# Reviewing an antibody Fv against a Thermanaerothrix response regulator

The surface this antibody covers is a patch of loops bordered by helices, where exposed aromatic and aliphatic side chains lie beside acidic ones. It belongs to a response regulator from Thermanaerothrix, possibly a single domain of that protein. All structures and outcomes here are predicted by computation; none is measured.

Target sequence: MNETAEFSSASRRPVVILAERDALVRDLLATALKRLNLKVVTAAEGDEALTLCYQQPPDLLITDIWLPHLNGLDLIRRLKQEDRLIHTQVIIITSLGFPEVVAEAAALGVQDFLIKPVDTEELLARVQRRLG

Starting Fv: VH: QVQLVQSGAEVKKPGSSVKVSCKASGGSFDRYSIIWVRQAPGQGLEWMGRIILILDRINYAQKFQGRVTITADKSTTTAYMELSSLRSEDTAVYYCARMGYGSGRLSRFDWGQGTLVTVSS VL: DIQMTQSPSTLSASVGDRVTITCRASQSVGDVLAWYQQKPGKAPKLLIYKAFLLQSGVPSRFSGSGSGTEFTLTISSLQPDDFATYYCQQLSGPARTFGQGTKLEIK

Predicted structure:
């Protein structure tokens, strides 16, 4: 008797939302992230990113601060207020390197703050650390 | 190539208010910080306050807290500084300046031309 | 607010001299400090930010150093165009206070 002894492999790829207003940077980063076997969902605006987070809570949010219609720090603040988003990890990638901005991000518990331009290998290493 | 253009000189009486405008051009208005600095005749620079435009975060020097109001209008790309309860010691040139970062470095730091405010009775 | 104290208040020097201006903060500002040059009737000009980073277009004879509470601006070989007033500014605290200024005069 040759029964199919199949293992059901239910492999869920981690979900990453990438919020970046610049289409070229967004494409570059999204392409780099797909090397890690991730589900990458992109947004160009902060309010769009927030809506996506509510619809499908991500494992990781990668966000700029300089976003239209909801800046990235206020986006993160909104996530931290939601019970079903409490486990979402956050990486900031931005050109807005004002010292007060960095301090505010740290006060929100964000420890991965990257100043553009970003080395994609460094980004991938940080993503693996946050998701691993 | 511009920059920041401020409103013209003003003569004010003690106890009144002044509102100085700072019109920005070039670049995306909301990626910058706008800073207000004044300089009384023969004196040093005095930081008054600033706004980080994308965040709408405003800070004032303690000396001016309660007398200064900084606002911005993104639709006209103009920042404003209003100083109330004017005294003769408030006679100064008032500057706005714009700061922005790019590529990990300070990519822009422009100054307005200055606005002389004279407070006299 | 963090107080910034410059010394000296006035400095007399000759072309070709090496000059040093110091700035002391009342509490640590890390490396978040800028230096400005100002000539009479003009807006200030940024020279150095983050204690040692030279702004674009500033001559390499200008340099900055220090961290924490003590900072220096150095002009390695003074030129005629360098006679001006110099200010430090801390950008660490919410109030971004200036030092009182150092006037650099020709001897």
């Amino acid at each position: 008797m040759n029964e199919t002894a199949e293992f059901s492999s239910a492999s869920r790829r981690p979900v990453v939302i990438l919020a970046e207003r610049d289409a070229l940077v967004r494409d570059l980063l999204a392409t780099a992230l797909k090397r890690l076997n991730l589900k990458v969902v992109t947004a160009a605006e902060g309010d769009e990113a927030l809506t996506l987070c509510y619809q499908q809570p991500p494992d990781l949010l990668i966000t700029d601060i300089w976003l239209p219609h909801l800046n990235g720090l206020d986006l993160i603040r909104r996530l931290k207020q939601e019970d079903r988003l409490i486990h979402t990890q956050v990486i900031i990638i931005t050109s807005l390197g004002f010292p007060e901005v960095v301090a505010e991000a740290a006060a929100l518990g964000v420890q991965d703050f990257l100043i553009k331009p970003v080395d994609t290998e460094e980004l991938l290493a940080r993503v693996q650390r946050r998701l691993g | 190539q511009v920059q920041l253009v401020q409103s013209g000189a003003e003569v004010k009486k003690p106890g009144s208010s002044v509102k100085v405008s700072c019109k920005a051009s070039g670049g995306s208005f909301d990626r910058y910080s706008i800073i207000w600095v004044r300089q009384a005749p023969g004196q040093g620079l005095e930081w008054m306050g600033r706004i980080i435009l994308i965040l709408d975060r405003i800070n004032y020097a303690q000396k001016f807290q309660g007398r200064v109001t900084i606002t911005a209008d993104k639709s006209t790309t103009t920042a404003y500084m209003e100083l109330s309860s004017l005294r003769s010691e408030d006679t100064a040139v008032y500057y706005c300046a714009r700061m922005g970062y790019g590529s990990g470095r300070l990519s822009r730091f422009d100054w307005g031309q200055g606005t002389l405010v004279t407070v006299s009775s | 607010d963090i107080q910034m104290t410059q010394s000296p208040s006035t400095l007399s020097a000759s072309v070709g001299d090496r000059v040093t201006i110091t700035c002391r903060a009342s509490q640590s500002v890390g490396d978040v400090l800028a230096w400005y040059q100002q000539k009479p009737g003009k807006a200030p000009k940024l020279l150095i930010y983050k204690a040692f980073l030279l702004q674009s277009g500033v001559p390499s004879r200008f340099s900055g150093s220090g961290s924490g509470t003590e900072f220096t601006l150095t002009i390695s070989s003074l030129q005629p165009d360098d006679f001006a007033t110099y200010y430090c500014q801390q950008l660490s605290g919410p109030a971004r206070t200036f030092g009182q200024g150092t006037k650099l005069e020709i001897k």

Numbering runs sequentially along each chain, without an antibody numbering scheme. Each trial applies one or more swaps to the incumbent, the best design so far, and is compared with it.

## The heavy-chain loops at target Phe98, Trp66 and Leu73

Trial 1 makes heavy-chain Gly100Asp in CDR-H3, and the score is essentially unchanged. The glycine only grazes target Phe98. The variant cannot be placed reliably on the target, so the aspartate's contacts are unknown, and the starting design remains the incumbent.

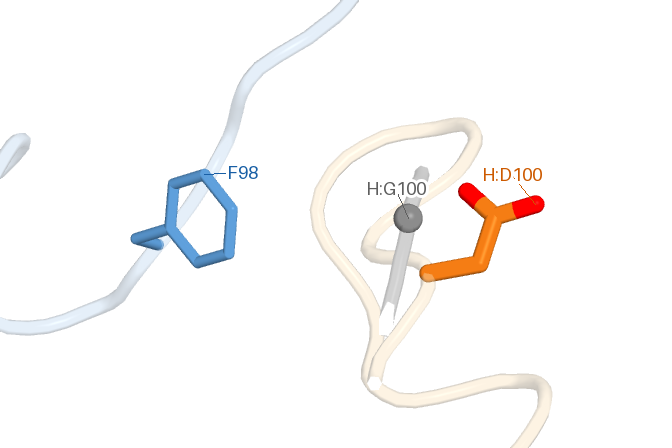
Heavy-chain Gly100Asp near target Phe98, with the old side chain gray, the new one orange and the target's residues blue. Here and below, any dashes link polar atoms that lie close in one sampled model; some don't hold up in repeat predictions, and the text doesn't count them.

Trial 2, heavy-chain Arg31Tyr in CDR-H1, is inferior by the score. Arg31 lies against target Trp66, whose indole ring can accommodate both the aliphatic stem and the cationic tip of an arginine. A rigid tyrosine may fit less readily, although there is no dependable pose to confirm this.

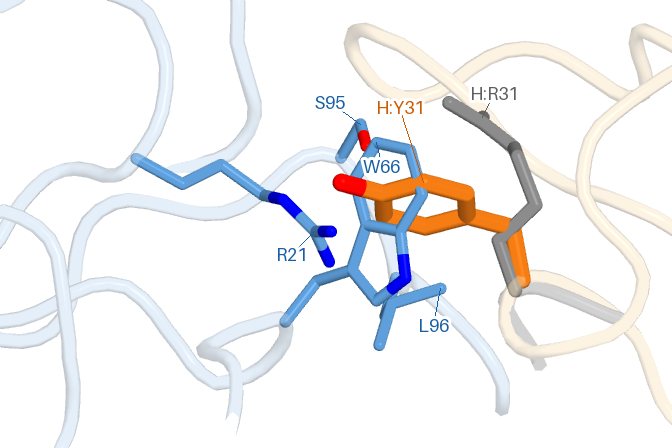
Heavy-chain Arg31Tyr laid onto the earlier design's pose, with target Arg21, Trp66, Ser95 and Leu96.

In trial 3, heavy-chain Leu55Asn in CDR-H2 is computed to be unfavorable. The leucine rests on target Asn71 and Leu73. The variant's placement is uncertain, but a polar amide is plausibly a poorer cover for the target's leucine.

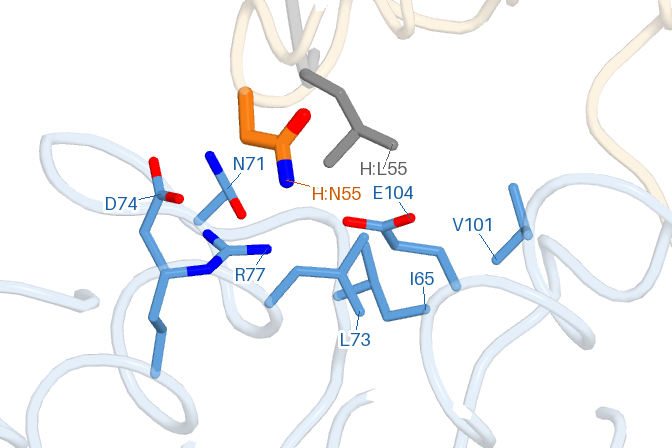
Heavy-chain Leu55Asn with target Ile65, Asn71, Leu73, Asp74, Arg77, Val101 and Glu104.

Trial 4 brings heavy-chain Asp30Gly in CDR-H1, which is inferior by the score. Asp30 both touches and hydrogen-bonds to target Trp66. Glycine has no side chain for either job, which may matter in this design, though no trustworthy pose emerges.

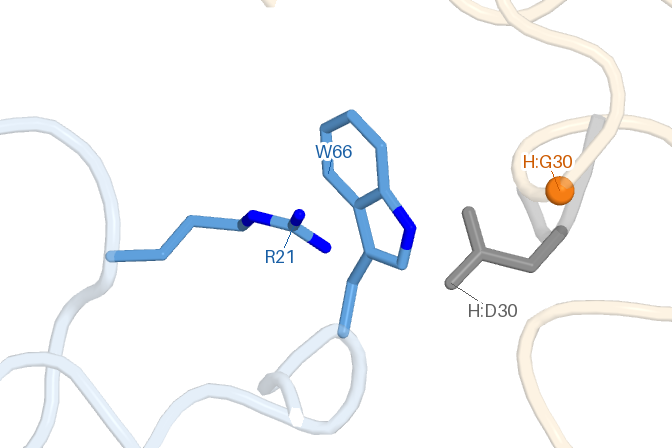
Heavy-chain Asp30Gly laid onto the earlier design's pose, with target Arg21 and Trp66.

Heavy-chain Arg31Glu, in trial 5, is computed to be unfavorable. It shortens the side chain lying on target Trp66 and puts a second negative charge next to heavy-chain Asp30. Either could contribute, and the modelled complex is too uncertain to say which.

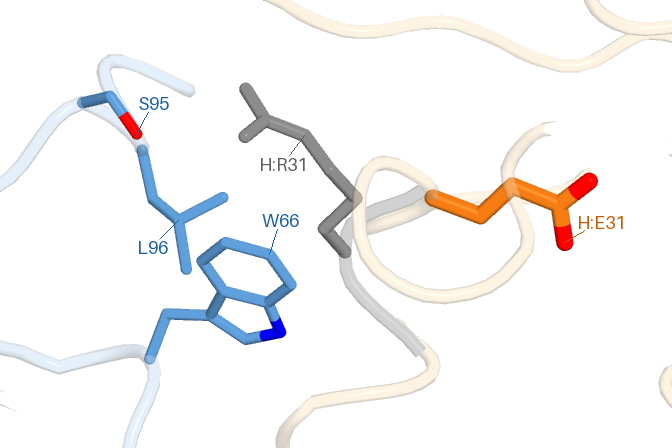
Heavy-chain Arg31Glu laid onto the earlier design's pose, with target Trp66, Ser95 and Leu96.

Trial 6 tests heavy-chain Asp30Leu, and the score marks it inferior. Leucine offers bulk to target Trp66 but, like glycine, cannot form a side-chain hydrogen bond. With the pose again unresolved, that shared loss is only a possible cause.

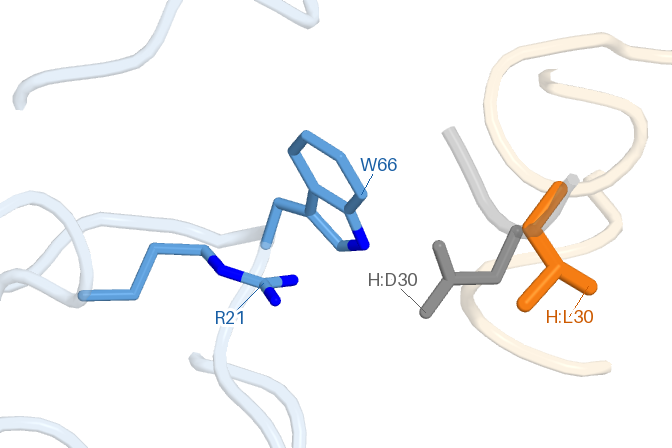
Heavy-chain Asp30Leu with target Arg21 and Trp66.

The heavy-chain pair Ser28Tyr/Leu55Asn in trial 7 is computed to be unfavorable. It enlarges a CDR-H1 residue touching target Trp66 and again removes the leucine from target Asn71 and Leu73. No reliable pose results, and because Leu55Asn loses on its own, the tyrosine's effect is unclear. The starting design is still the incumbent.

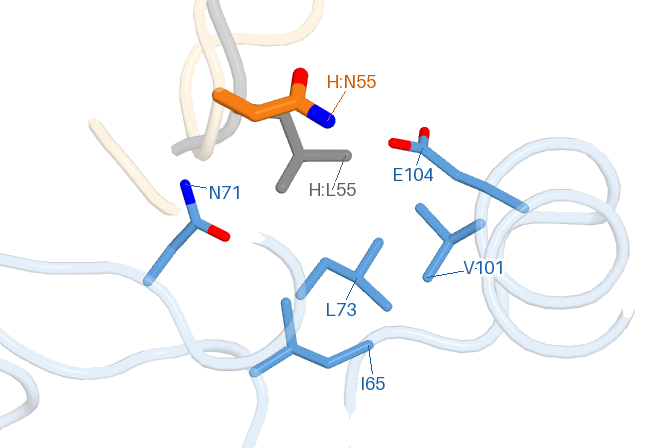
Heavy-chain Leu55Asn, with the variant laid onto the earlier design's pose, among target Ile65, Asn71, Leu73, Val101 and Glu104.

## Target Phe98, Ile115 and the acidic helix

Trial 8, heavy-chain Ser33Ala in CDR-H1, is superior by the score and becomes the incumbent. Both residues sit against target Phe98. Alanine keeps the small size while shedding a hydroxyl, which probably suits the nonpolar ring. Elsewhere, heavy-chain Arg57 loses its salt bridge to target Asp74.

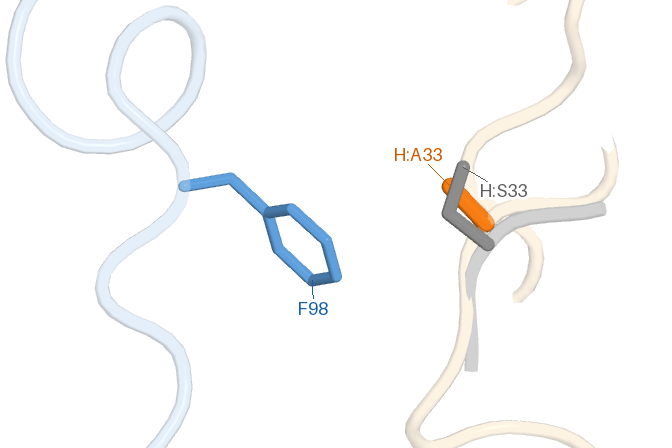
Heavy-chain Ser33Ala beside target Phe98.

Trial 9 combines heavy-chain Ser103Ala/Leu106Ile in CDR-H3, and the pair is computed to be favorable. Both swaps are carried forward. Ser103 brushes target Ile115, Lys116 and Pro117, whereas alanine brushes only Ile115. Position 106 has no consistent target contact with either side chain.

The larger changes lie elsewhere. Heavy-chain Leu55 moves from target Asn71 and Leu73 to Glu100 and Val101, heavy-chain Ile54 leaves target Trp66, and heavy-chain Arg31 gains target Leu96. The benefit may come from this resettling, but neither swap can be credited alone.

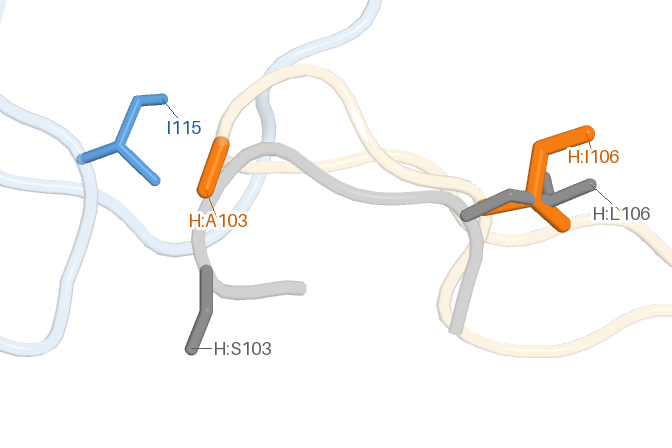
Heavy-chain Ser103Ala/Leu106Ile near target Ile115, with the old binder laid onto the new pose.

With heavy-chain Arg57Lys in CDR-H2, trial 10 is superior by the score and takes over as incumbent. Arginine forms a salt bridge with target Glu104, while lysine instead lies against target Glu100. The positive charge stays near the acidic helix, but the contacts do not explain why giving up the salt bridge helps.

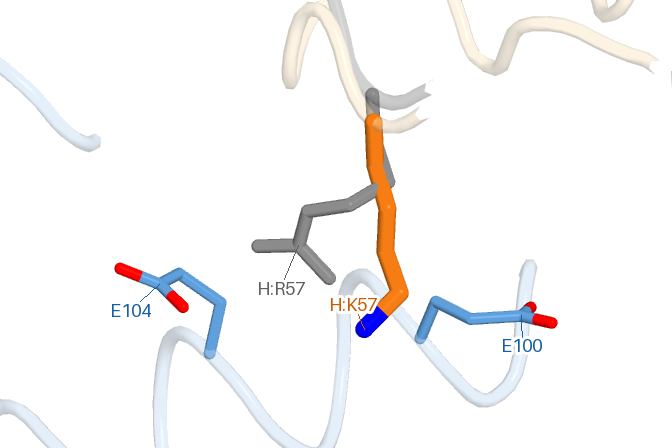
Heavy-chain Arg57Lys with target Glu100 and Glu104.

## The target Trp66 and Leu96 edge

Trial 11 repeats heavy-chain Arg31Glu on the new incumbent, where it is computed to be unfavorable. Arginine reaches both target Trp66 and Leu96, but glutamate keeps only Trp66. Heavy-chain Asp30 also loses its hydrogen bond to Trp66, perhaps because the adjacent acids repel each other and disturb the loop.

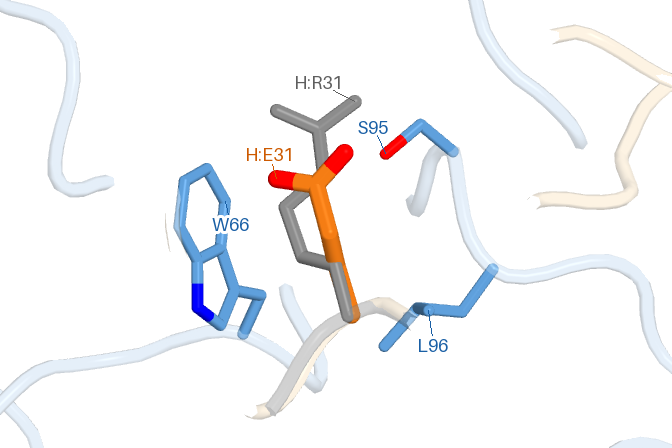
Heavy-chain Arg31Glu with target Trp66, Ser95 and Leu96.

Trial 12, heavy-chain Arg31Asn/Gly102Ser, is far inferior by the score. Asparagine retains contact with target Trp66 and Leu96. In CDR-H3, Gly102 only skims target Ser95, Gly97 and Ile115, and the serine adds a hydrogen bond to the Ser95 backbone. However, heavy-chain Asp30 loses its bond to target Trp66, and heavy-chain Lys57 leaves target Glu100. The new bond evidently does not compensate, and the cost cannot be assigned to one swap.

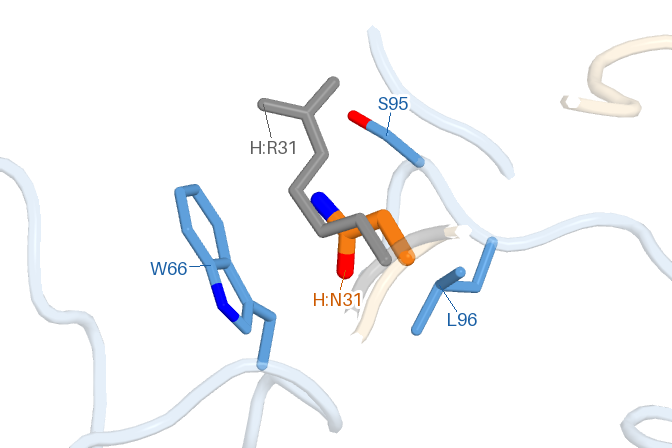
Heavy-chain Arg31Asn with target Trp66, Ser95 and Leu96.

## Around target Phe98 and Glu100, and across to Trp66

In trial 13, heavy-chain Arg50Pro/Ile54Val in CDR-H2 is computed to be strongly unfavorable. Arg50 forms a salt bridge with target Glu100, and Ile54 nestles against target Ile65, Asn71 and Leu96. Proline removes the charge and constrains the backbone, while valine trims the nonpolar contact. The variant has no credible pose, and the two effects cannot be separated.

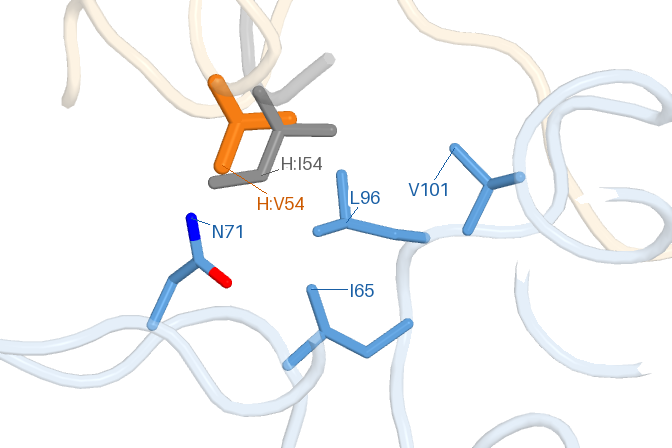
Heavy-chain Ile54Val, with the variant laid onto the earlier design's pose, among target Ile65, Asn71, Leu96 and Val101.

Heavy-chain Met99Asp in CDR-H3, trial 14, is far inferior by the score. Methionine presses against target Phe98, which aspartate hardly reaches, and the pose shifts. Heavy-chain Ile54 trades target Ile65 and Asn71 for Trp66, heavy-chain Leu55 returns to target Asn71 and Leu73, and heavy-chain Arg31 loses target Leu96. A short, charged side chain is probably a poor neighbor for this ring.

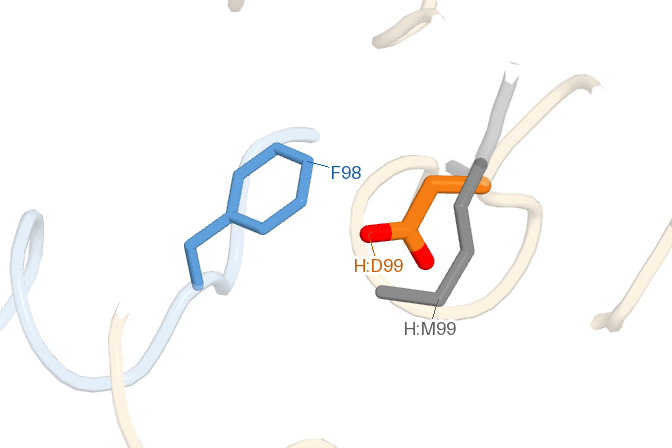
Heavy-chain Met99Asp beside target Phe98.

Trial 15 joins heavy-chain Asp30Gly/Arg31Glu, a combination computed to be favorable, and it becomes the incumbent. Glycine gives up the hydrogen bond to target Trp66 and only grazes Trp66 and Leu96. Glu31 lies against both, as arginine did, despite approaching the like charge of target Asp64. Heavy-chain Ile54 regains target Trp66, while heavy-chain Ser28 loses it and heavy-chain Tyr101 no longer rests on target Gly97.

Arg31Glu alone loses on this same incumbent in trial 11, so adding Asp30Gly reverses the outcome. Removing the neighboring acid, or loosening the backbone, may let glutamate settle onto Leu96. Asp30Gly alone was tried only on the starting design, so its independent effect here is unknown.

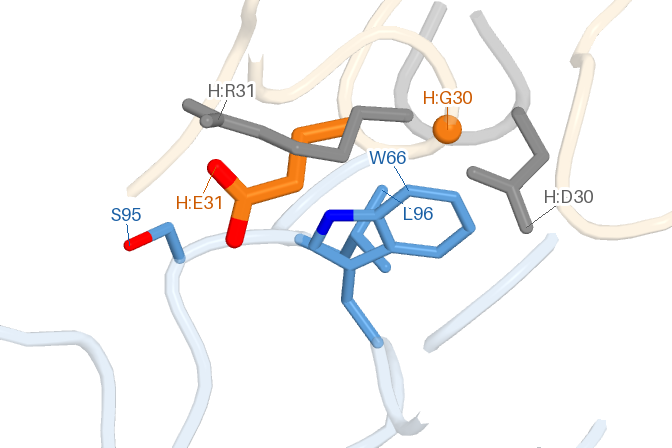
Heavy-chain Asp30Gly/Arg31Glu with target Trp66, Ser95 and Leu96.

Trial 16, heavy-chain Ile52Thr in CDR-H2, is computed to be strongly unfavorable and is not kept. Both residues contact target Phe98 and Glu100, and threonine adds a hydrogen bond to Glu100. Heavy-chain Tyr101 also gains a backbone hydrogen bond with target Phe98, and heavy-chain Glu31 moves away from target Asp64, although heavy-chain Lys57 loses target Glu100. The isoleucine's nonpolar bulk beside Phe98 seems to be worth more than these apparent gains.

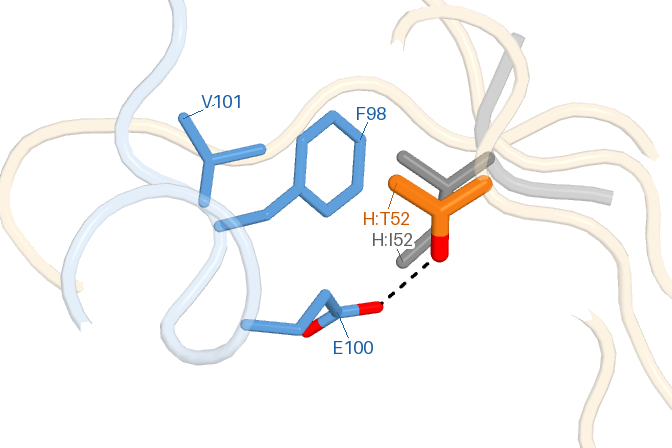
Heavy-chain Ile52Thr with target Phe98, Glu100 and Val101.

## The assembled interface

The best design is the incumbent from trial 15, carrying heavy-chain Asp30Gly/Arg31Glu/Ser33Ala/Arg57Lys/Ser103Ala/Leu106Ile. It is far superior to the start by the score, and its interface is predicted with confidence.

Final Fv: VH: QVQLVQSGAEVKKPGSSVKVSCKASGGSFGEYAIIWVRQAPGQGLEWMGRIILILDKINYAQKFQGRVTITADKSTTTAYMELSSLRSEDTAVYYCARMGYGAGRISRFDWGQGTLVTVSS VL: DIQMTQSPSTLSASVGDRVTITCRASQSVGDVLAWYQQKPGKAPKLLIYKAFLLQSGVPSRFSGSGSGTEFTLTISSLQPDDFATYYCQQLSGPARTFGQGTKLEIK

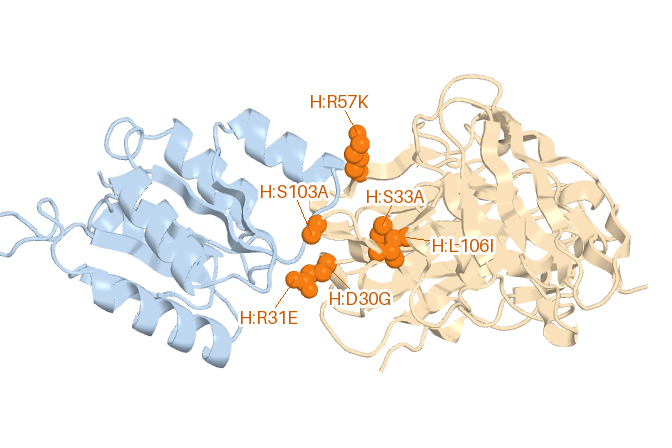
The whole final complex, with the target pale blue, the binder pale orange and the side chains that differ from the start as orange spheres.

## What this target wants from a binder

The predictions favor nonpolar cover for target Phe98: a small alanine at heavy-chain position 33 and larger hydrophobic side chains at 52 and 99. Heavy-chain Tyr101 adds contact with target Phe98 and Pro99 and a backbone hydrogen bond to Gly97. Heavy-chain Ile54 spans target Ile65, Trp66, Asn71 and Leu96, with heavy-chain Leu55 on target Glu100 and Val101 and heavy-chain Ala103 on target Ile115.

They also favor positive charge around target Glu100. Heavy-chain Arg50 and light-chain Arg96 form salt bridges to it, though neither is tested in isolation, and lysine is preferred to arginine at heavy-chain position 57.

At the target Trp66 and Leu96 edge, heavy-chain positions 30 and 31 are best chosen together, since Glu31 is favored beside Gly30 but not beside Asp30. The predictions argue against that pair of adjacent acids, against the polar replacements tried at heavy-chain 52, 55 and 99, and against trading hydrophobic packing on target Phe98 for an extra hydrogen bond.